Interviewer: The target is an N-acetyltransferase from Actinomycetes: MRVKRLGEDDWRQLRDIRLRSLTEDHPVLASLEREQGFKESHWRMRLRGSPWFVATHNRRTVGLMSVIQEPGTPADERHVVGLWVAPEMRGKGVGESLLGAAADEALSDGAVRLTSWLLDGDHPAQDVLEAAGFTPSGVRMPVPRDRSLTEERWTRELGA

The starting antibody Fv, numbered sequentially along each chain, is: VH: QVQLVQSGAEVKKPGASVKVSCKASGYTSTRYVLHWVRQAPGQGLEWMGTINFLLGFANYAQKFQGRVSMTRDTSTSTVYMELSSLRYEDTAVYYCARLPSSFSGDRYYDDDEESYYWGQGTLVTVSS VL: QSVLTQPASVSGSPGQSITISCTGTSSDGGQYLFVSWYQQHPGKAPKLMIYEDDFRPSGVSSRFSGSKSGNTASLTISGLQAEDEADYYCFSSDGNVNSVFGGGTKLTVL

A model of the two together, with the target as the first chain:
């Protein structure tokens, strides 16, 4: 299992794993219907606009994550989005390896803090975040696309 | 129905400050970012900055850094933009707006395209 | 550094199609930039016409379409009508936390 950053020409690999992630897990923070409409130019633009990372195992893509600057947040903070691990690879350190790449990317950008949203009741994801040094912030909100669900913002200090 | 309602027109002297309010109604979430945009008479739209309503943090366009402050009051669902050391060229209509993201990040928490609105605008006139 | 360059004006006759361009002047390598388009009639707040390069909000006429190729986004208005006469602005990110509007394009319907 290896983690790598995608280049713009890897847009098919990004599209395929991203759409799989939205299909197989409930899209608490994104719309499958909207992203199914994205053309090649949109997927290439996503790869130019932020770093996307995949995890591969036996030449199969089994995990996905990106690091962005969340709108309206400090310039020294980065945010993890799209974190997903295929069910067959869960509990095997893939999520932690992806979050390690996120931390390295954030540090290379001069960030001192990494953040992520965690869905209440998602204990496997919580275990991954805790193992990666994240702690709960207490900032909690209903999921906009499903208000029966709640998520909490988690943070990790990366140092100076 | 989501609306952004701004405070009324203001007349200010050079060197003064102005504080424009923008009250959100009809929103069911506090997870949004508001933009402030101004337009001088006969001129184009000029982006001033953003405030994250949930977190209270603001980012400012470099041109306004040091003169602009954006804050929010969660109890009234109101955002404020204050511009100090006013000059004649600051005469403009000031808008608050919820705009679509320009980034591919998936956690902007917009409900859908129906969540994008402009306030009615606030005319600020700087004259002696 | 981001600048979005639009032509100052465009014109067309009723029933024609016109295209307004929006070109980024900086290549920020690794920066992802969705473009949105706004229509503004005199004395009114802008109205969103296109977002994420080519998605149209509900309630916006199918005569409006967006596209993007390289660093150039385009707004196309088909079947031009008198009410389309307005100012049009593109909007995108500068590759950091900042955003920017294009200089605006005045559309005149002849």

Designer: All structures and effects of sequence changes here are computed predictions, not measurements.

Interviewer: What does heavy T30I+R31H+V33F+N59Y do?

Designer: It brings a large predicted loss. Heavy R31 in CDR-H1 lies against target W117 and M141 and forms a salt bridge with E151; the shorter, mostly neutral histidine keeps none of this. Heavy F33 still meets target P71, and heavy Y59 adds a hydrogen bond to the backbone of target A75. Losing arginine may contribute, but no change is isolated.

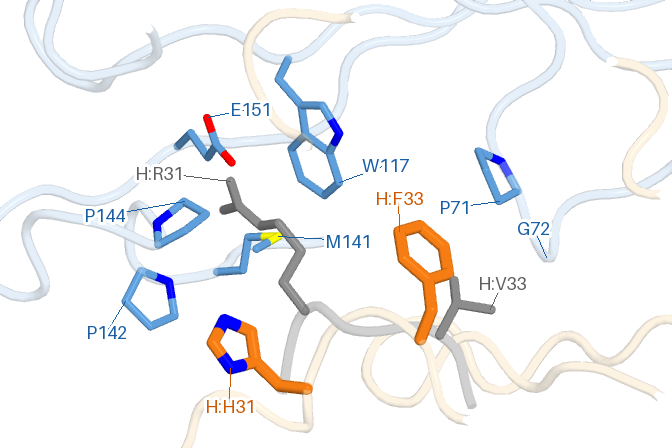
Heavy R31H+V33F near target P71, W117, M141 and E151, with old side chains gray, new ones orange and target residues blue. These views use one predicted model apiece and draw its polar contacts as dashes; the discussion ignores those that don't recur across predictions.

Interviewer: And heavy N52F+Y109F?

Designer: Predicted affinity falls sharply. Heavy N52 in CDR-H2 hydrogen-bonds to the backbone of target P71. Phenylalanine rests on target G72 and T73 but cannot make that bond, a plausible cost. Heavy 109 also moves from target P144 to P71.

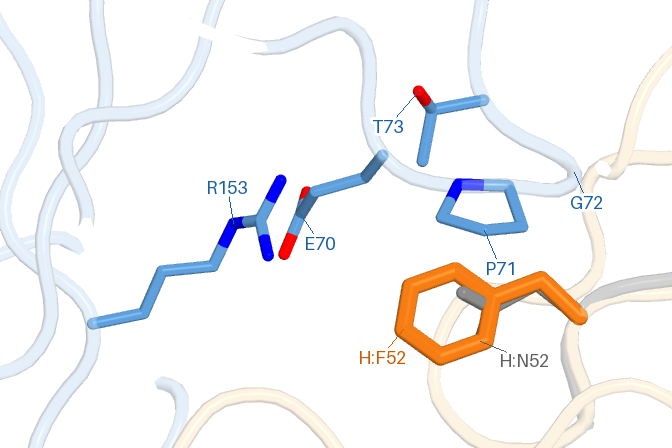
Heavy N52F beside target P71, G72 and T73.

Interviewer: What about heavy N59Y+D111W?

Designer: The predicted effect is negative, so the start remains the working design. Heavy Y59 keeps the bond to target T73's backbone, while heavy W111 finds no steady partner. The antibody shifts, losing contacts that include the salt bridge from heavy D106 to target R18.

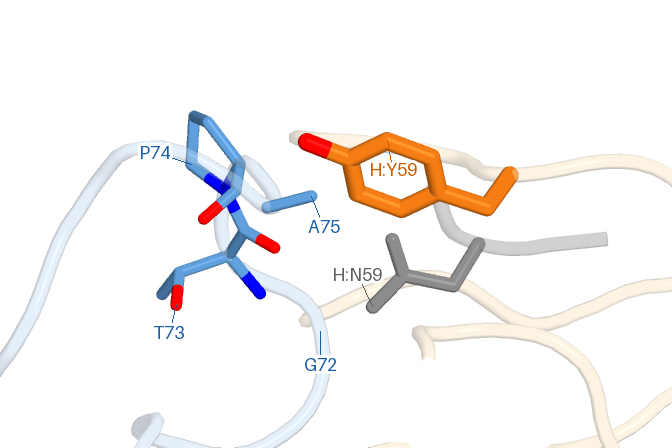
Heavy N59Y with target G72, T73, P74 and A75.

Interviewer: How does heavy F57G+R107Y fare?

Designer: Predicted affinity rises, making this the working design. In CDR-H3, tyrosine keeps arginine's contact with target W117 but gives up its salt bridge to E151. In CDR-H2, glycine removes a ring from the target's G72–P74 loop, and heavy N59 gains a hydrogen bond to that loop's backbone at G72. The loop may fit better, though either change could be responsible.

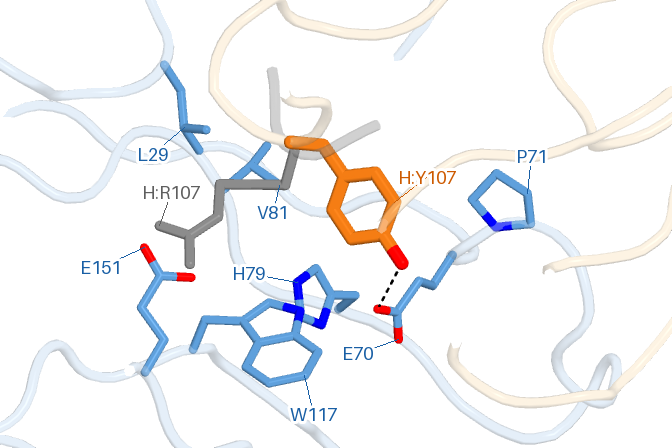
Heavy R107Y among target L29, H79, W117 and E151.

Interviewer: What happens with heavy G57D+Y107N?

Designer: That is a predicted loss. Aspartate sits near target E77, where like charges may repel, and asparagine loses the aromatic contact with target W117.

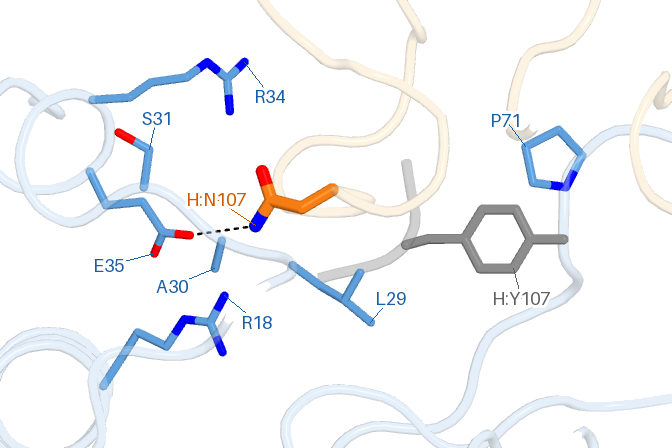
Heavy Y107N near target L29, R34 and E35.

Interviewer: And heavy S29Y+D111E?

Designer: Predicted affinity is essentially unchanged, so neither is kept. Heavy 29 trades contact with target P144 for a glancing touch on M141, and neither acid at heavy 111 steadily engages the target.

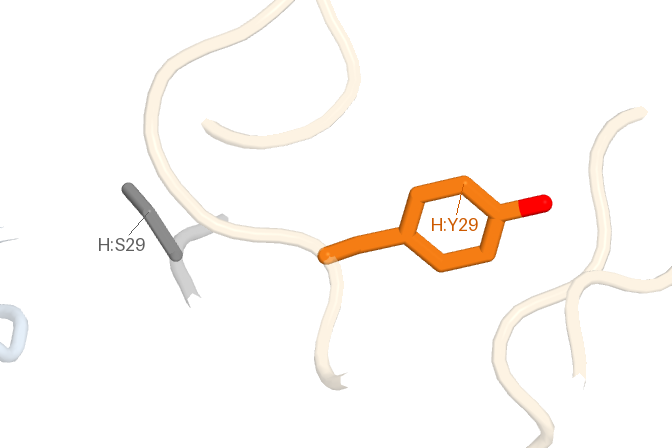
Heavy S29Y, with the old binder overlaid on the new pose and no target residue close enough to draw.

Interviewer: What about heavy F103Y with light G30N+G95R+V97N?

Designer: This mutant gives a predicted gain and becomes the working design. Heavy F103 and light V97, both in CDR3 loops, offered only nonpolar contact, with target I68 and Q69 respectively. Their replacements each hydrogen-bond to target Q69's backbone and lean on P71, suggesting that polar groups suit this exposed backbone. Light R95 only grazes the target, and light N30 has no steady contact.

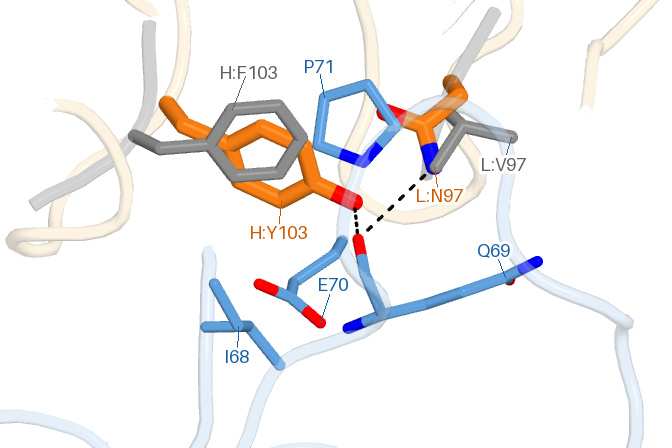
Light V97N and heavy F103Y along target I68, Q69, E70 and P71.

Interviewer: How about heavy D112S with light Q31E?

Designer: The predicted effect is neutral, and the working design stands. Light 31 exchanges a hydrogen bond with target R48 for a salt bridge, perhaps worth little more once the charges shed water. Heavy 112 stays out of contact.

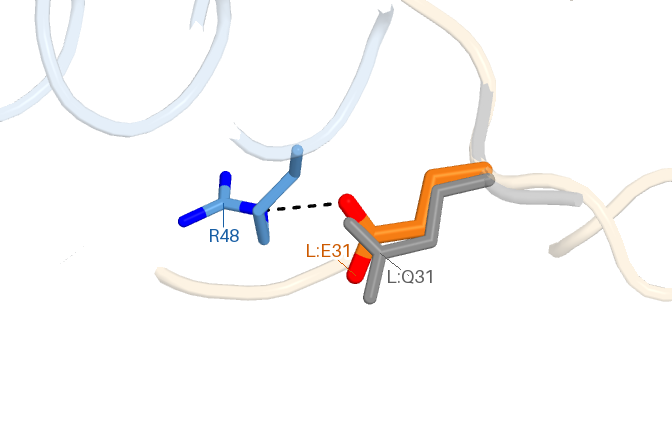
Light Q31E beside target R48.

Interviewer: And heavy L55F+S104G with light Q31E+S99G?

Designer: Predicted affinity holds level, so these are set aside. Heavy F55 lies against target R153 as leucine did, and light E31 again pairs with target R48. Heavy G104 loses serine's contact with target R46, while light 99 has none to lose. Small effects may cancel.

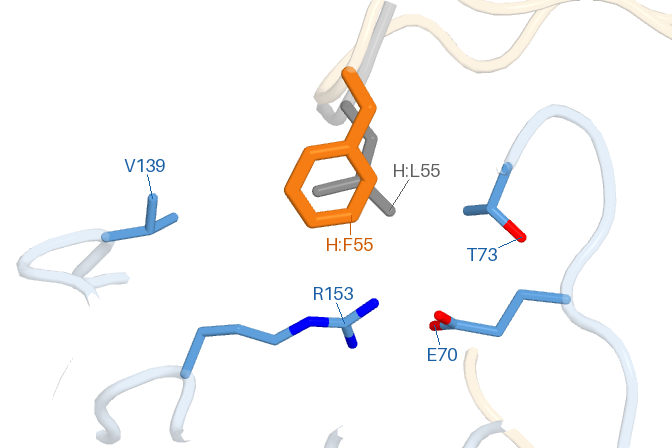
Heavy L55F near target T73, V139 and R153.

Interviewer: What does heavy Y27L+L54F with light D54N+R95Y do?

Designer: Predicted affinity falls. Light N54 in CDR-L2 keeps the hydrogen bond to target H42 but, being uncharged, loses the salt bridge to K39. That may outweigh the wider contacts of heavy F54, which adds target V139 and M141, and light Y95, which reaches target S50, P51 and I68. The rings could also fit poorly themselves.

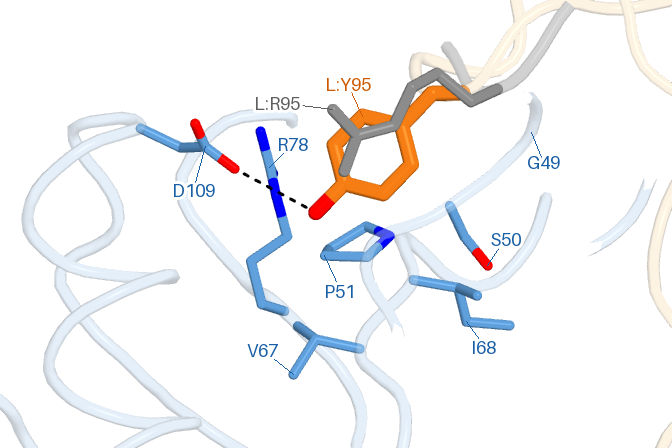
Light R95Y near target S50, P51 and I68.

Interviewer: What if heavy G57F+Y103F and light R95G+N97V restore those starting residues?

Designer: The result is a predicted loss. The hydrogen bonds from heavy 103 and light 97 to target Q69 disappear. Heavy F57 covers the target loop again, and heavy A58 and N59 lose their bonds to target G72. This supports a role for backbone recognition here.

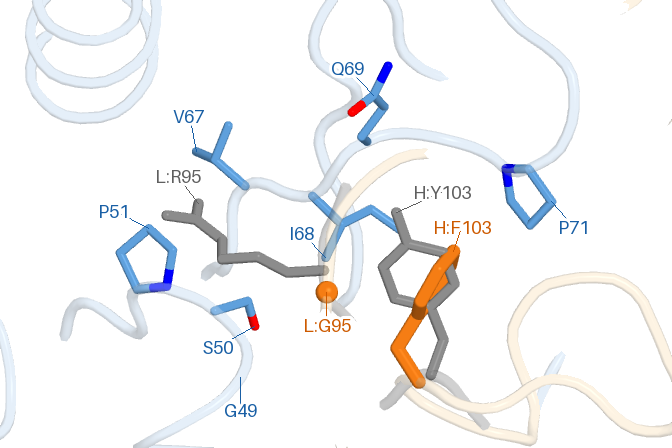
Heavy Y103F and light R95G with target G49, I68, Q69 and P71.

Interviewer: And heavy R31M+G57Y+Y109P with light F34Y?

Designer: There is no appreciable predicted change, and nothing carries forward. Heavy M31 keeps target M141 but loses W117 and the E151 salt bridge. In possible compensation, heavy Y57 covers target G72–P74, heavy P109 meets target P144, and light Y34 bonds to target H42's backbone. In this company, neither heavy R31 nor heavy G57 is indispensable.

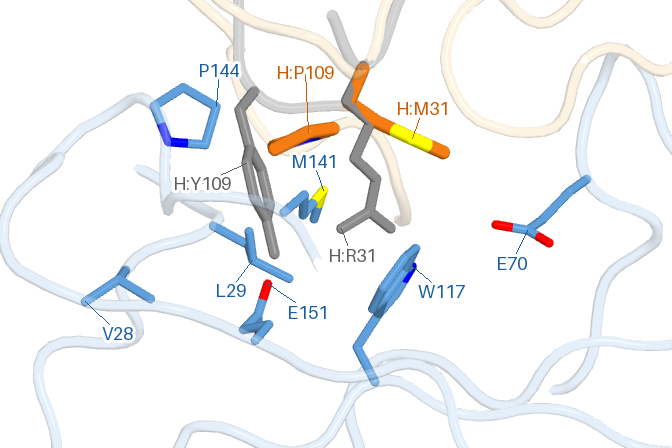
Heavy Y109P+R31M among target W117, M141, P144 and E151.

Interviewer: How does heavy T30I+L55D+Y109W with light F34T fare?

Designer: The predicted effect is strongly negative. Heavy D55 loses leucine's contact with target R153 and forms no salt bridge, despite its opposite charge. Light T34 only brushes target H42 and M45, where phenylalanine sat firmly, and heavy W109 finds no steady partner. Lost nonpolar contact on both chains is a plausible cause.

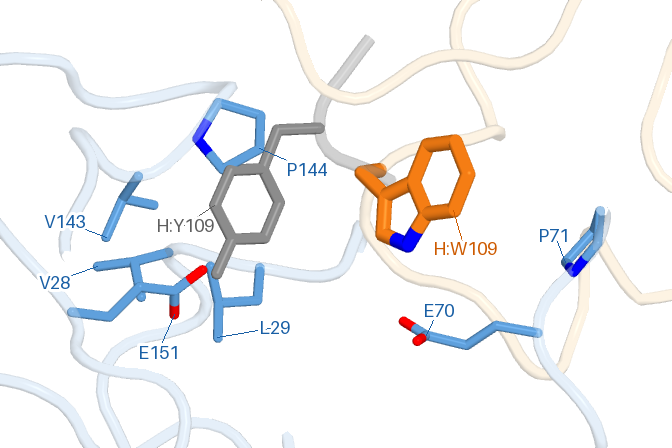
Heavy Y109W near target L29, P71 and P144.

Interviewer: What about heavy Y27S+T28L with light F55G+N97S?

Designer: Predicted affinity falls. Light G55 lacks the ring that rested on target F38 and H42. Light S97, shorter than asparagine, loses the bond to target Q69's backbone, as does heavy Y103. The changed heavy positions had little contact, so the light changes are likelier causes.

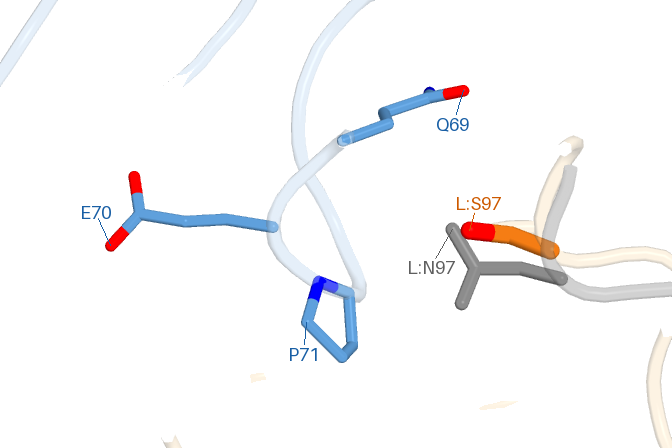
Light N97S beside target Q69, E70 and P71.

Interviewer: And heavy L55F with light E52D+P57A+N96R?

Designer: The predicted effect is positive, and these changes are kept. Light N96 in CDR-L3 only skimmed target Q69; the longer arginine hydrogen-bonds to it and forms a salt bridge with target D109, despite nearby R78. Light D52 preserves the bonds to target R34 and H42, heavy F55 stays on target R153, and light A57 makes no steady contact. Arginine is a plausible contributor, though not isolated. The gain comes even as heavy Y103 loses its bond to target Q69.

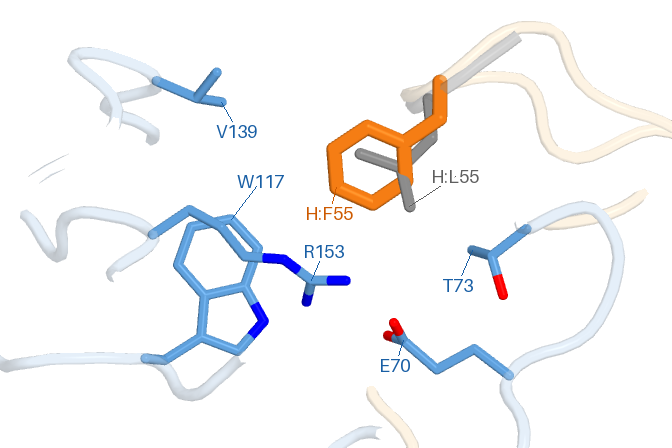
Heavy L55F with target W117, V139 and R153.

Interviewer: Which design is best overall?

Designer: That last mutant, with a large predicted gain over the start. It carries heavy L55F+F57G+F103Y+R107Y and light G30N+E52D+P57A+G95R+N96R+V97N: VH: QVQLVQSGAEVKKPGASVKVSCKASGYTSTRYVLHWVRQAPGQGLEWMGTINFLFGGANYAQKFQGRVSMTRDTSTSTVYMELSSLRYEDTAVYYCARLPSSYSGDYYYDDDEESYYWGQGTLVTVSS VL: QSVLTQPASVSGSPGQSITISCTGTSSDGNQYLFVSWYQQHPGKAPKLMIYDDDFRASGVSSRFSGSKSGNTASLTISGLQAEDEADYYCFSSDRRNNSVFGGGTKLTVL

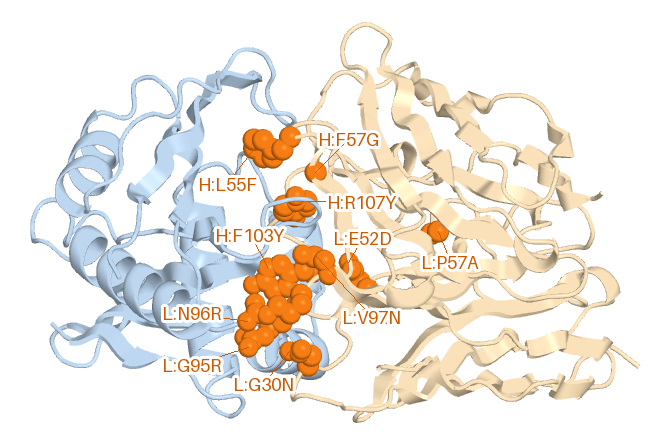
The final complex, with the target pale blue, the binder pale orange and side chains that differ from the start as orange spheres.

Interviewer: What does this target want from a binder?

Designer: The predictions favor hydrogen bonds to the backbone of target Q69–G72, supplied by asparagines at heavy 52, heavy 59 and light 97, with tyrosines at heavy 103 and 107 lying alongside. They favor aromatic rings at light 34 and 55 against target F38 and H42, and leucine or phenylalanine at heavy 55 against target R153. Charges complete the modelled interface: acids at light 52, light 54 and heavy 106 meet target R34, K39 and R18, while arginines at light 96 and heavy 31 meet target D109 and E151.

The predictions discourage shrinking those light-chain rings, placing aspartate at heavy 55 or 57, and replacing the backbone-binding asparagines. Because every mutant combines changes, each preference is an inference.